Student: How can one nanobody suit a site on 4-carboxymuconolactone decarboxylase that combines greasy aromatic rings, exposed backbone and charged side chains?

The target: MTESSTGWTGGQNAFGDFAPGMVHYTDRVLFDEVWEREGLSKRDRSLVTVAALTALGKTDQLAFHLGYARQNGVTDDELKEALLQLAFYAGWPNGMGAMNVLKSIVDREASDRSDQ

The starting nanobody: QVQLVESGGGLVQPGGSLRLSCAASGFISSIYFMGWYRQAPGKQRELVARFIGGGSTRYADSVKGRFTISGDNAKNTVYLQMNSLKPEDTAVYYCNAEEYPIFGSGEPEEYWGQGTQVTVSS

Here is the predicted structure of the unmutated complex.
């Protein structure tokens, strides 16, 4: 483990001092430890996580995890196939909702967002 | 709290090179989309280079072949190698990052650095 590899901050950014227990388990345990376990690759862990969130209709959290899956090596085409598969097993509205989140991410990346 | 810190700007002669760095400080791994923008006096801020989905990159036409964006995910750092610099490249260069927060509303959040001046003159 390098000096910089344990610095997940998503919980800290969201809650600061409001919920120190949630912050600790999110950042230090879930992301610093569970996601770093060797038994599944981060790619596979991302696909499992995206599938669970899709099936539960958690589109707010899907925005983060679809992006993270892409960082972990899942291509956009693979995500589209995964979400198509899930529409048949987890319900069409859940698959459509997840696909809409992915589309919004891809569309936003394609736009030029120059600000003044 | 994510903060972006640019470095590497300066004064250089035409034809010269500079390498800009942007480090995301304080916090790691939520930053998915990093890039460089620039703003010359009296002009709008414009895209210079950024990563886009699927690991691809996008460059402004005016810098293609001369500038290269690269990254080091282990250090949360993005670089801009600027070669064959021209006076029209004179601008303040800004690092930009965009993320979807893990506990957010599903909307992206943007971060901007303070900028670093690049001046190309003889």
């Amino acid at each position: 483990m390098t000096e910089s590899s344990t610095g997940w901050t998503g919980g800290q950014n969201a809650f600061g001092d409001f919920a120190p227990g949630m912050v600790h388990y999110t950042d230090r345990v879930l992301f610093d430890e569970v996601w770093e376990r060797e038994g599944l690759s981060k790619r596979d862990r991302s696909l499992v996580t995206v599938a669970a969130l899709t099936a539960l209709g958690k589109t707010d959290q899907l925005a983060f995890h679809l992006g993270y899956a892409r960082q972990n090596g899942v291509t956009d085409d693979e995500l589209k196939e995964a979400l198509l598969q899930l529409a048949f097993y987890a319900g069409w509205p859940n698959g459509m909702g997840a696909m809409n989140v992915l589309k919004s991410i891809v569309d936003r990346e394609a736009s030029d967002r120059s600000d003044q | 709290q994510v903060q972006l810190v640019e470095s590497g700007g300066g004064l250089v002669q035409p034809g010269g090179s500079l390498r800009l760095s942007c480090a995301a400080s304080g916090f790691i791994s939520s930053i998915y989309f990093m890039g460089w923008y620039r703003q010359a006096p009296g002009k709008q801020r414009e895209l210079v280079a950024r990563f886009i989905g699927g690991g691809s990159t996008r460059y402004a036409d005016s810098v293609k072949g001369r500038f290269t964006i690269s990254g080091d995910n282990a250090k949360n750092t993005v670089y801009l190698q600027m070669n064959s610099l021209k006076p029209e490249d004179t601008a303040v260069y800004y690092c930009n990052a965009e993320e979807y927060p893990i506990f957010g509303s599903g909307e992206p959040e943007e971060y901007w650095g303070q900028g670093t001046q690049v001046t190309v003159s003889s």

Tutor: It must cover the rings while giving buried polar groups partners. All structures and binding effects here are computed estimates, untested by experiment. Numbering runs sequentially along each chain, without an antibody scheme. Changes are always in the nanobody, and the residues it touches are the target's.

Student: What does P108Q do? This CDR3 proline rests against the target's Arg108.

Tutor: Predicted affinity falls sharply, and no reliable binding arrangement emerges. Proline's rigidity may help shape the loop.

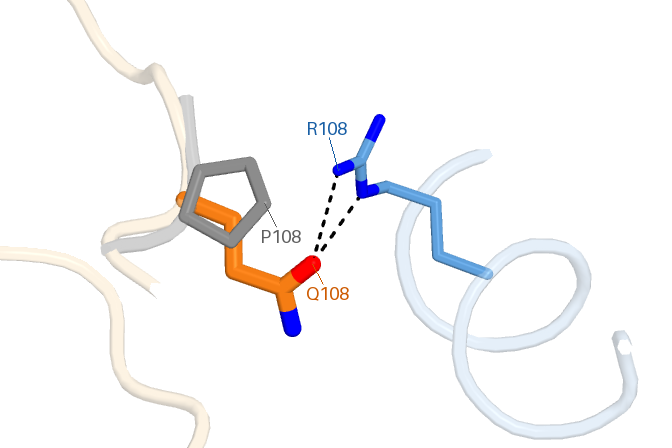
P108Q near Arg108, with the old side chain gray, the new orange and target residues blue. Here and below, any dashes link polar atoms that lie close in one sampled model; the text goes by what most predictions agree on, which may be fewer bonds.

Student: And G26R/R58K/E110D? Gly26 grazes Thr9, Arg58 packs against Ala110 and hydrogen-bonds to its backbone, and Glu110 pairs with Arg113.

Tutor: The ranking hardly moves. Arg26 only brushes the target, Lys58 keeps the hydrogen bond, and Asp110 pairs with Arg108 and Arg113. Preserving both charges probably preserves their roles.

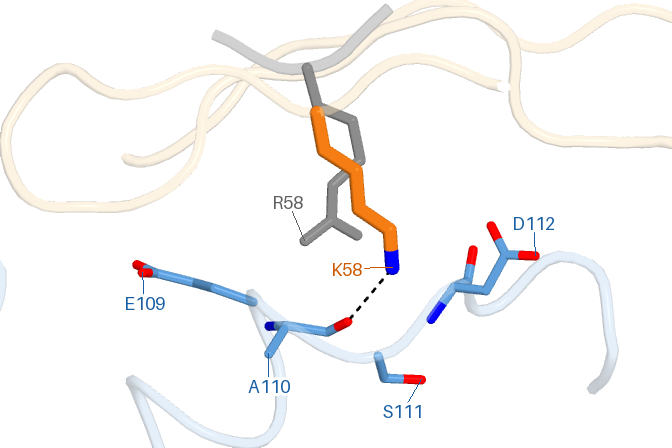
R58K beside target residues Glu109 to Asp112.

Student: What about I28L/R50Y/I52T? Ile28 skims Gly7, Trp8 and Thr9. In CDR2, Arg50 hydrogen-bonds to the backbone of Glu109 and Ser111, and Ile52 grazes Glu109.

Tutor: Predicted affinity increases, making this mutant the incumbent, the design to beat. Tyr50 lies against Arg113, Thr52 against Glu109, and Leu28 brushes Gln71. CDR1 gains contacts with Phe64. An aromatic ring may suit Arg113 better than another positive charge, but no change is tested alone.

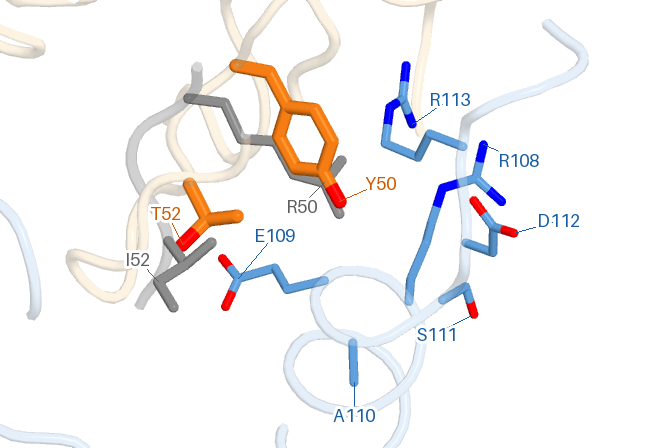
R50Y/I52T along target residues Arg108 to Arg113.

Student: How does I102P fare? In CDR3, Ile102 sits against Gly10, Phe31 and Phe64.

Tutor: It ranks about level and isn't kept. Proline loses Phe31 but retains the others, so a compact nonpolar residue seems sufficient.

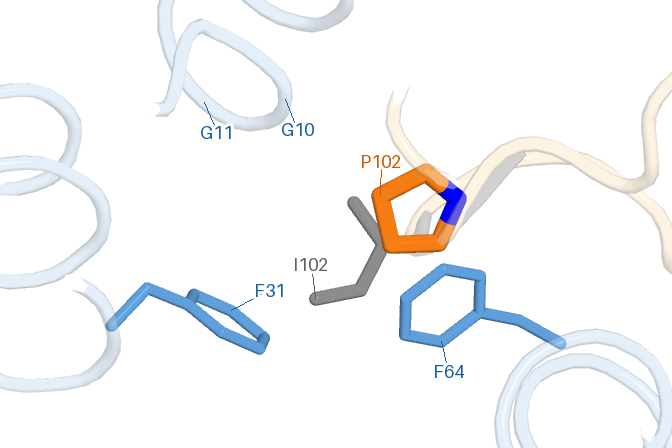
I102P among Gly10, Phe31 and Phe64.

Student: And F27Y, in CDR1? Phe27 covers Gly7 and Trp8, and its backbone hydrogen-bonds to Thr9.

Tutor: Predicted affinity is essentially unchanged. Tyrosine keeps the Trp8 and Thr9 contacts, and its hydroxyl finds no evident partner. Phe27 stays.

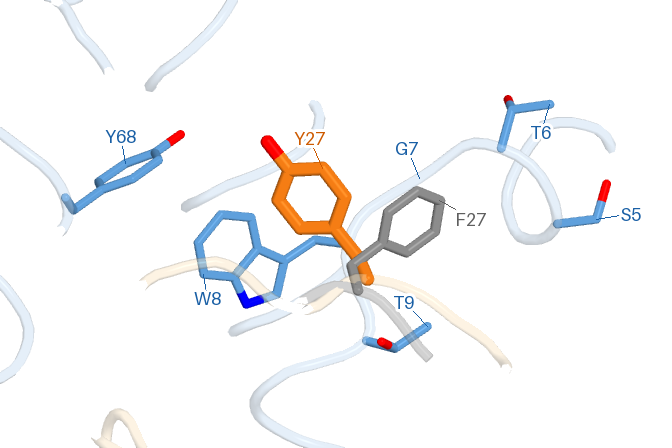
F27Y near Trp8 and Thr9.

Student: What happens with Y32Q? In the incumbent's CDR1, Tyr32 packs against Arg108 and Glu109, hydrogen-bonding to the arginine.

Tutor: This mutant is expected to be a stronger binder and becomes the incumbent. Gln32 hydrogen-bonds to Arg108, Glu109 and the backbone of Ile105, while the backbones of nanobody Ser30 and Ile31 engage Gln71. A flexible amide that both donates and accepts probably fits this polar stretch better than a ring.

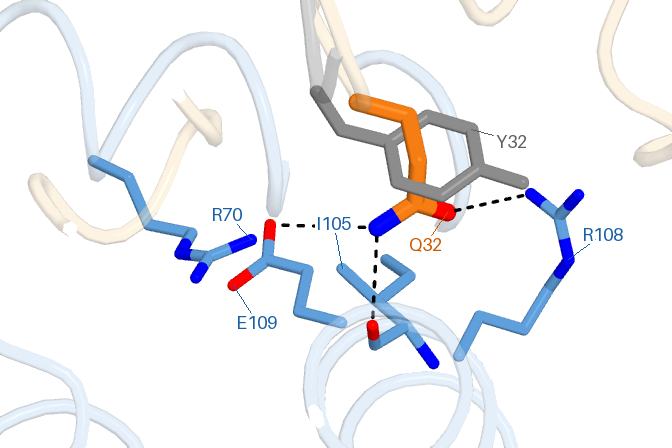
Y32Q among Ile105, Arg108 and Glu109.

Student: What about G54L? The backbone of this CDR2 glycine hydrogen-bonds to Glu109.

Tutor: It ranks much lower. Leucine keeps that bond and reaches Arg70, but nanobody Ser30 loses Gly67 and Gln71, and Gln32 loses its bond to Arg108. The added bulk may push CDR1 out of place.

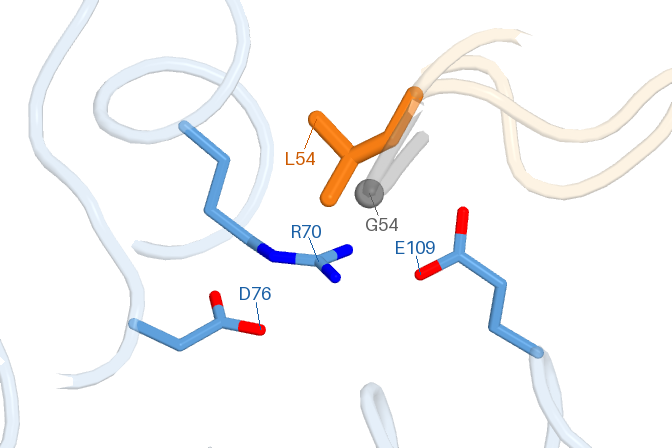
G54L near Arg70 and Glu109.

Student: And G54W, replacing the same glycine beside Glu109?

Tutor: Predicted affinity decreases steeply. Tryptophan meets Arg70 and Gln71, the Glu109 bond disappears, and CDR1 again loses contacts. Both results suggest there is little room here.

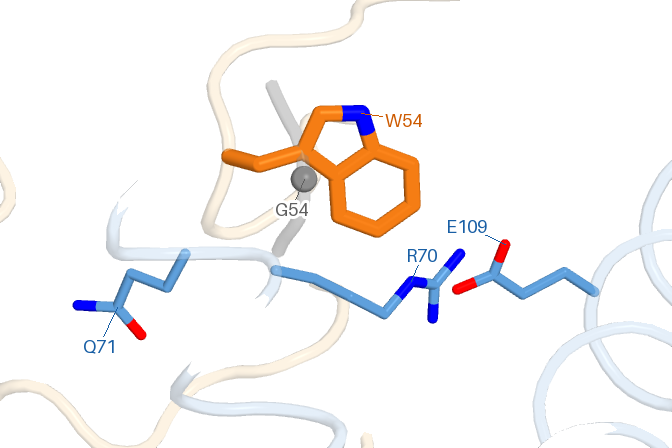
G54W near Arg70, Gln71 and Glu109, with the old binder laid onto the new pose.

Student: How about S29Y? In CDR1, Ser29 touches Trp8, Phe64 and Tyr68, and its backbone bonds to Gln71.

Tutor: The two rank about equally, so serine stays. Tyrosine gains a hydrogen bond to the backbone of Thr9 but gives up Tyr68, plausibly an even trade.

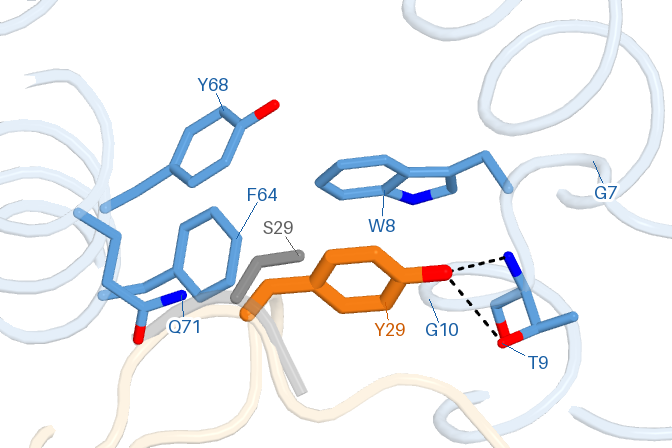
S29Y near Trp8, Thr9, Phe64 and Tyr68.

Student: What does I102V do where isoleucine meets Gly10, Phe31 and Phe64?

Tutor: Predicted affinity holds steady, and the incumbent stands. Valine keeps those contacts and adds Trp8. Like proline, it apparently supplies enough nonpolar surface.

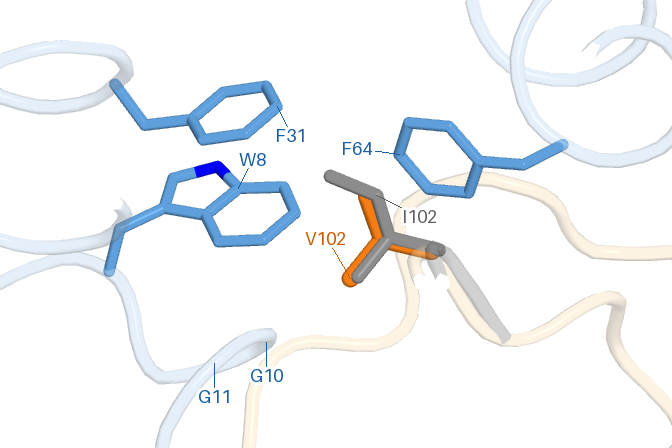
I102V among Trp8, Gly10, Phe31 and Phe64.

Student: And F33H/I102D/P108E? Nanobody Phe33 lies against Arg108, Glu109 and Arg113, Ile102 occupies that aromatic patch, and Pro108 now only grazes Arg108.

Tutor: It is far inferior by the score, with no dependable placement on the target. Burying aspartate among rings could be costly, as could losing the proline, but the effects can't be separated.

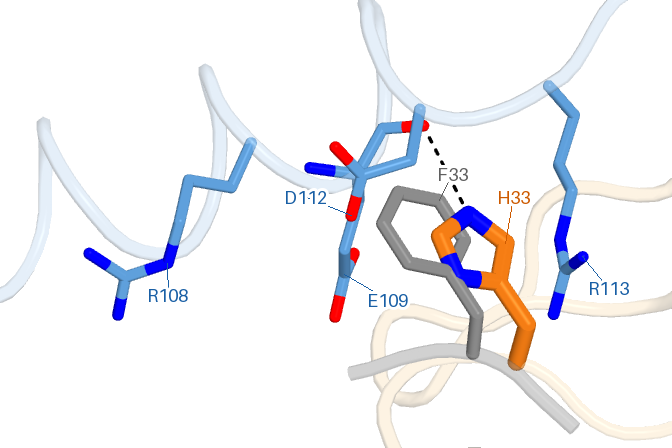
F33H near Arg108, Glu109 and Arg113.

Student: What about Q32V/G53N/I102G? Gln32 bonds to Ile105, Arg108 and Glu109, Gly53's backbone bonds to Glu109, and Ile102 contacts Gly10, Phe31 and Phe64.

Tutor: Predicted affinity falls a long way. Val32 merely packs against Arg108, Asn53 shifts to Gly67 and Gln71, and Gly102 scarcely reaches the target. Lost hydrogen bonds and lost nonpolar packing probably both matter.

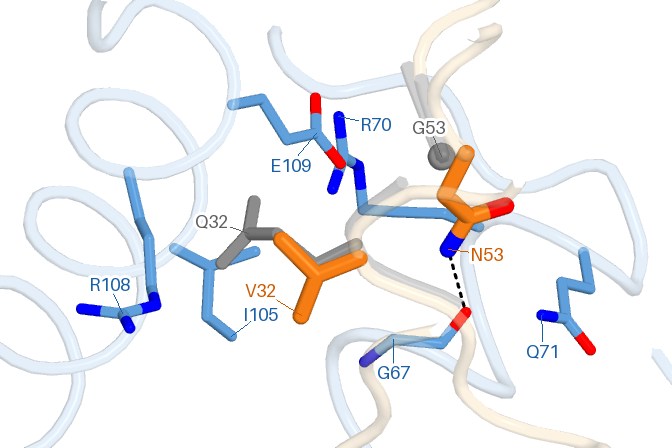
Q32V/G53N near Gly67, Gln71, Ile105, Arg108 and Glu109.

Student: How does S30R/G54K/G104S compare? Ser30 nestles against Phe64 and Gly67, bonding to Gln71 and the backbone of Ala63 and Phe64. Gly54 bonds to Glu109, and Gly104 skims Asp60 and Gln61.

Tutor: It ranks far lower, and its position on the target is uncertain. Long side chains may crowd positions 30 and 54, though glycine's replacement at 54 could suffice alone.

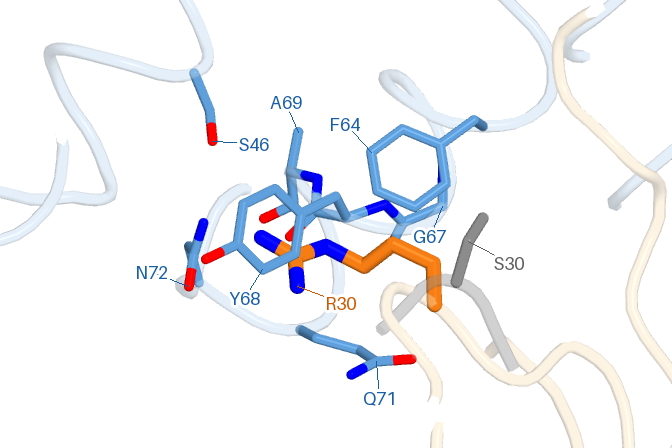
S30R near Phe64, Gly67 and Gln71, with the mutant laid onto the earlier design's pose.

Student: And T52Y/N96Q/I102W? Thr52 touches Glu109, Asn96 hydrogen-bonds to Arg113, and Ile102 sits against Gly10, Phe31 and Phe64.

Tutor: This is expected to be a much weaker binder. Tyr52 keeps Glu109, Gln96 has no stable partner, and Trp102 extends to Gly11 and Thr26. The nanobody shifts and CDR1 loses aromatic contacts, perhaps because the larger residues lever it away.

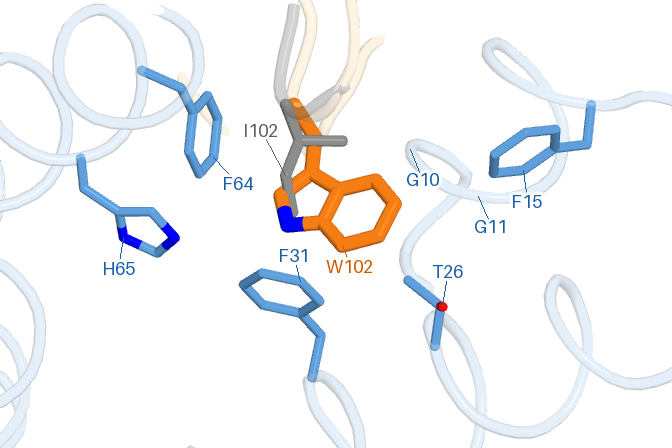
I102W among Gly10, Gly11, Thr26, Phe31 and Phe64.

Student: What about S30Y/G54I/E98N? Ser30 bonds to the backbone of Ala63 and Phe64, Gly54 bonds to Glu109, and CDR3's Glu98 forms salt bridges with Arg108 and Arg113.

Tutor: Predicted affinity decreases greatly. Tyr30 swaps its backbone partners for Arg70, Ile54 also meets Arg70, and Asn98 keeps only a hydrogen bond to Arg108. Crowding and lost charge pairing are both plausible causes.

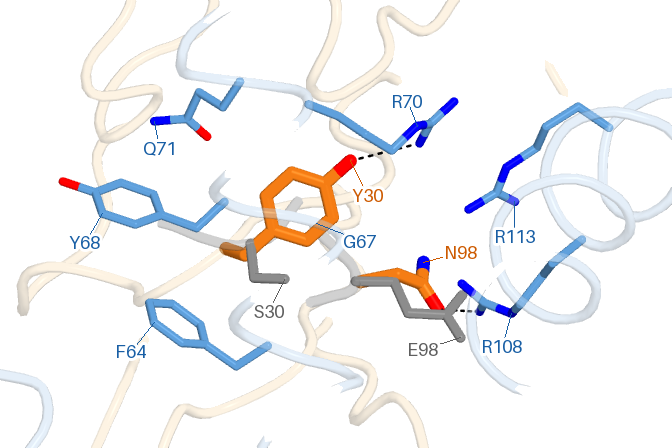
S30Y/E98N near Phe64, Arg70, Arg108 and Arg113.

Student: And F33L/Y50W/Y100K? Phe33 covers Arg108, Glu109 and Arg113, Tyr50 touches Arg113, and CDR3's Tyr100 packs against Ala63, Phe64 and Ile105.

Tutor: It is greatly inferior by the score. Leu33 loses Arg108, Trp50 spreads over Ser111 to Arg113, and Lys100 retains only Ala63. Putting a charge where a ring covered nonpolar surface is a likely cost, though it isn't isolated.

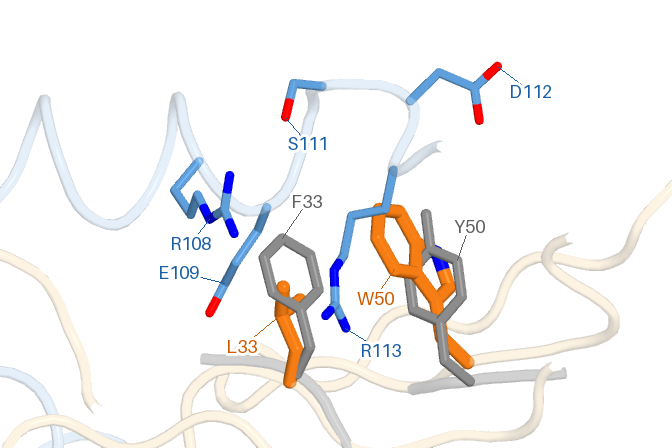
F33L/Y50W along target residues Arg108 to Arg113.

Student: What does G53K do? That glycine's backbone bonds to Glu109.

Tutor: Predicted affinity falls steeply. Lysine lies against Arg70 and Gln71 instead of pairing with Glu109, and nanobody Gln32 loses its bonds to Arg108 and Glu109. As with asparagine here, a side chain seems to displace the CDR2 turn.

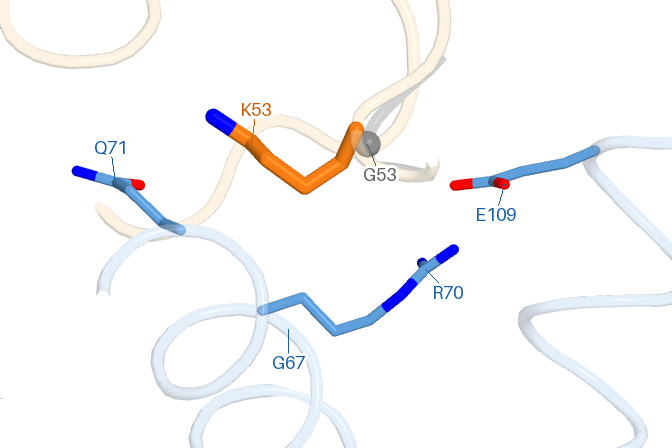
G53K near Arg70, Gln71 and Glu109.

Student: How about I31L/F33M/Y50L? Ile31's backbone bonds to Gln71, Phe33 covers Arg108, Glu109 and Arg113, and Tyr50 rests on Arg113.

Tutor: It ranks much the same and isn't kept. Leu31 retains the bond, Met33 keeps Glu109 and Arg113, and Leu50 only brushes Arg113. New bonds from nanobody Arg58 to the target's backbone may compensate. Rings at 33 and 50 therefore look dispensable.

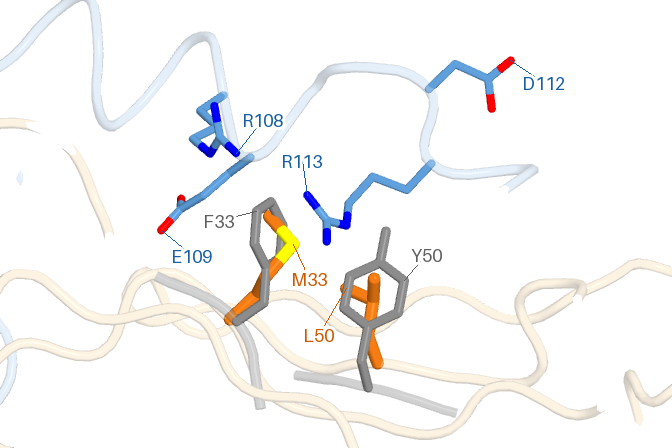
F33M/Y50L near Arg108, Glu109 and Arg113.

Student: Which design is best overall?

Tutor: The one carrying I28L/Y32Q/R50Y/I52T. It ranks far higher than the start, with moderate confidence in its predicted interface.

Its sequence: QVQLVESGGGLVQPGGSLRLSCAASGFLSSIQFMGWYRQAPGKQRELVAYFTGGGSTRYADSVKGRFTISGDNAKNTVYLQMNSLKPEDTAVYYCNAEEYPIFGSGEPEEYWGQGTQVTVSS

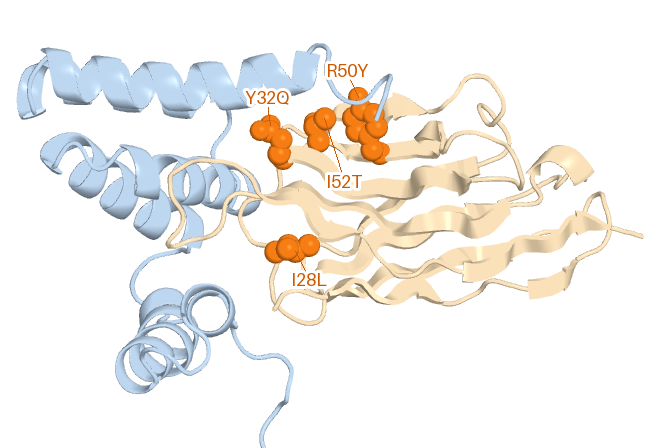
The final complex, target pale blue and nanobody pale orange, with side chains that differ from the start as orange spheres.

Student: So what does this target want?

Tutor: The predictions favor nonpolar cover from nanobody Tyr100, Ile102 and Phe103 over the target's Phe15, Phe31 and Phe64, with isoleucine, valine or proline at 102, and an aromatic residue at 27 against Trp8. On the polar side, they favor glutamine at 32 and retain acidic residues at 98 and 110 facing Arg108 and Arg113. Small Ser30 and glycines at 53 and 54 appear to let the loops sit close enough for backbone hydrogen bonds.

They disfavor side chains at 53 or 54 and glutamine in place of Pro108. Less certainly, since these changes come in combinations, they argue against bulk at 30, charge at 100 or 102, and either glycine or tryptophan at 102.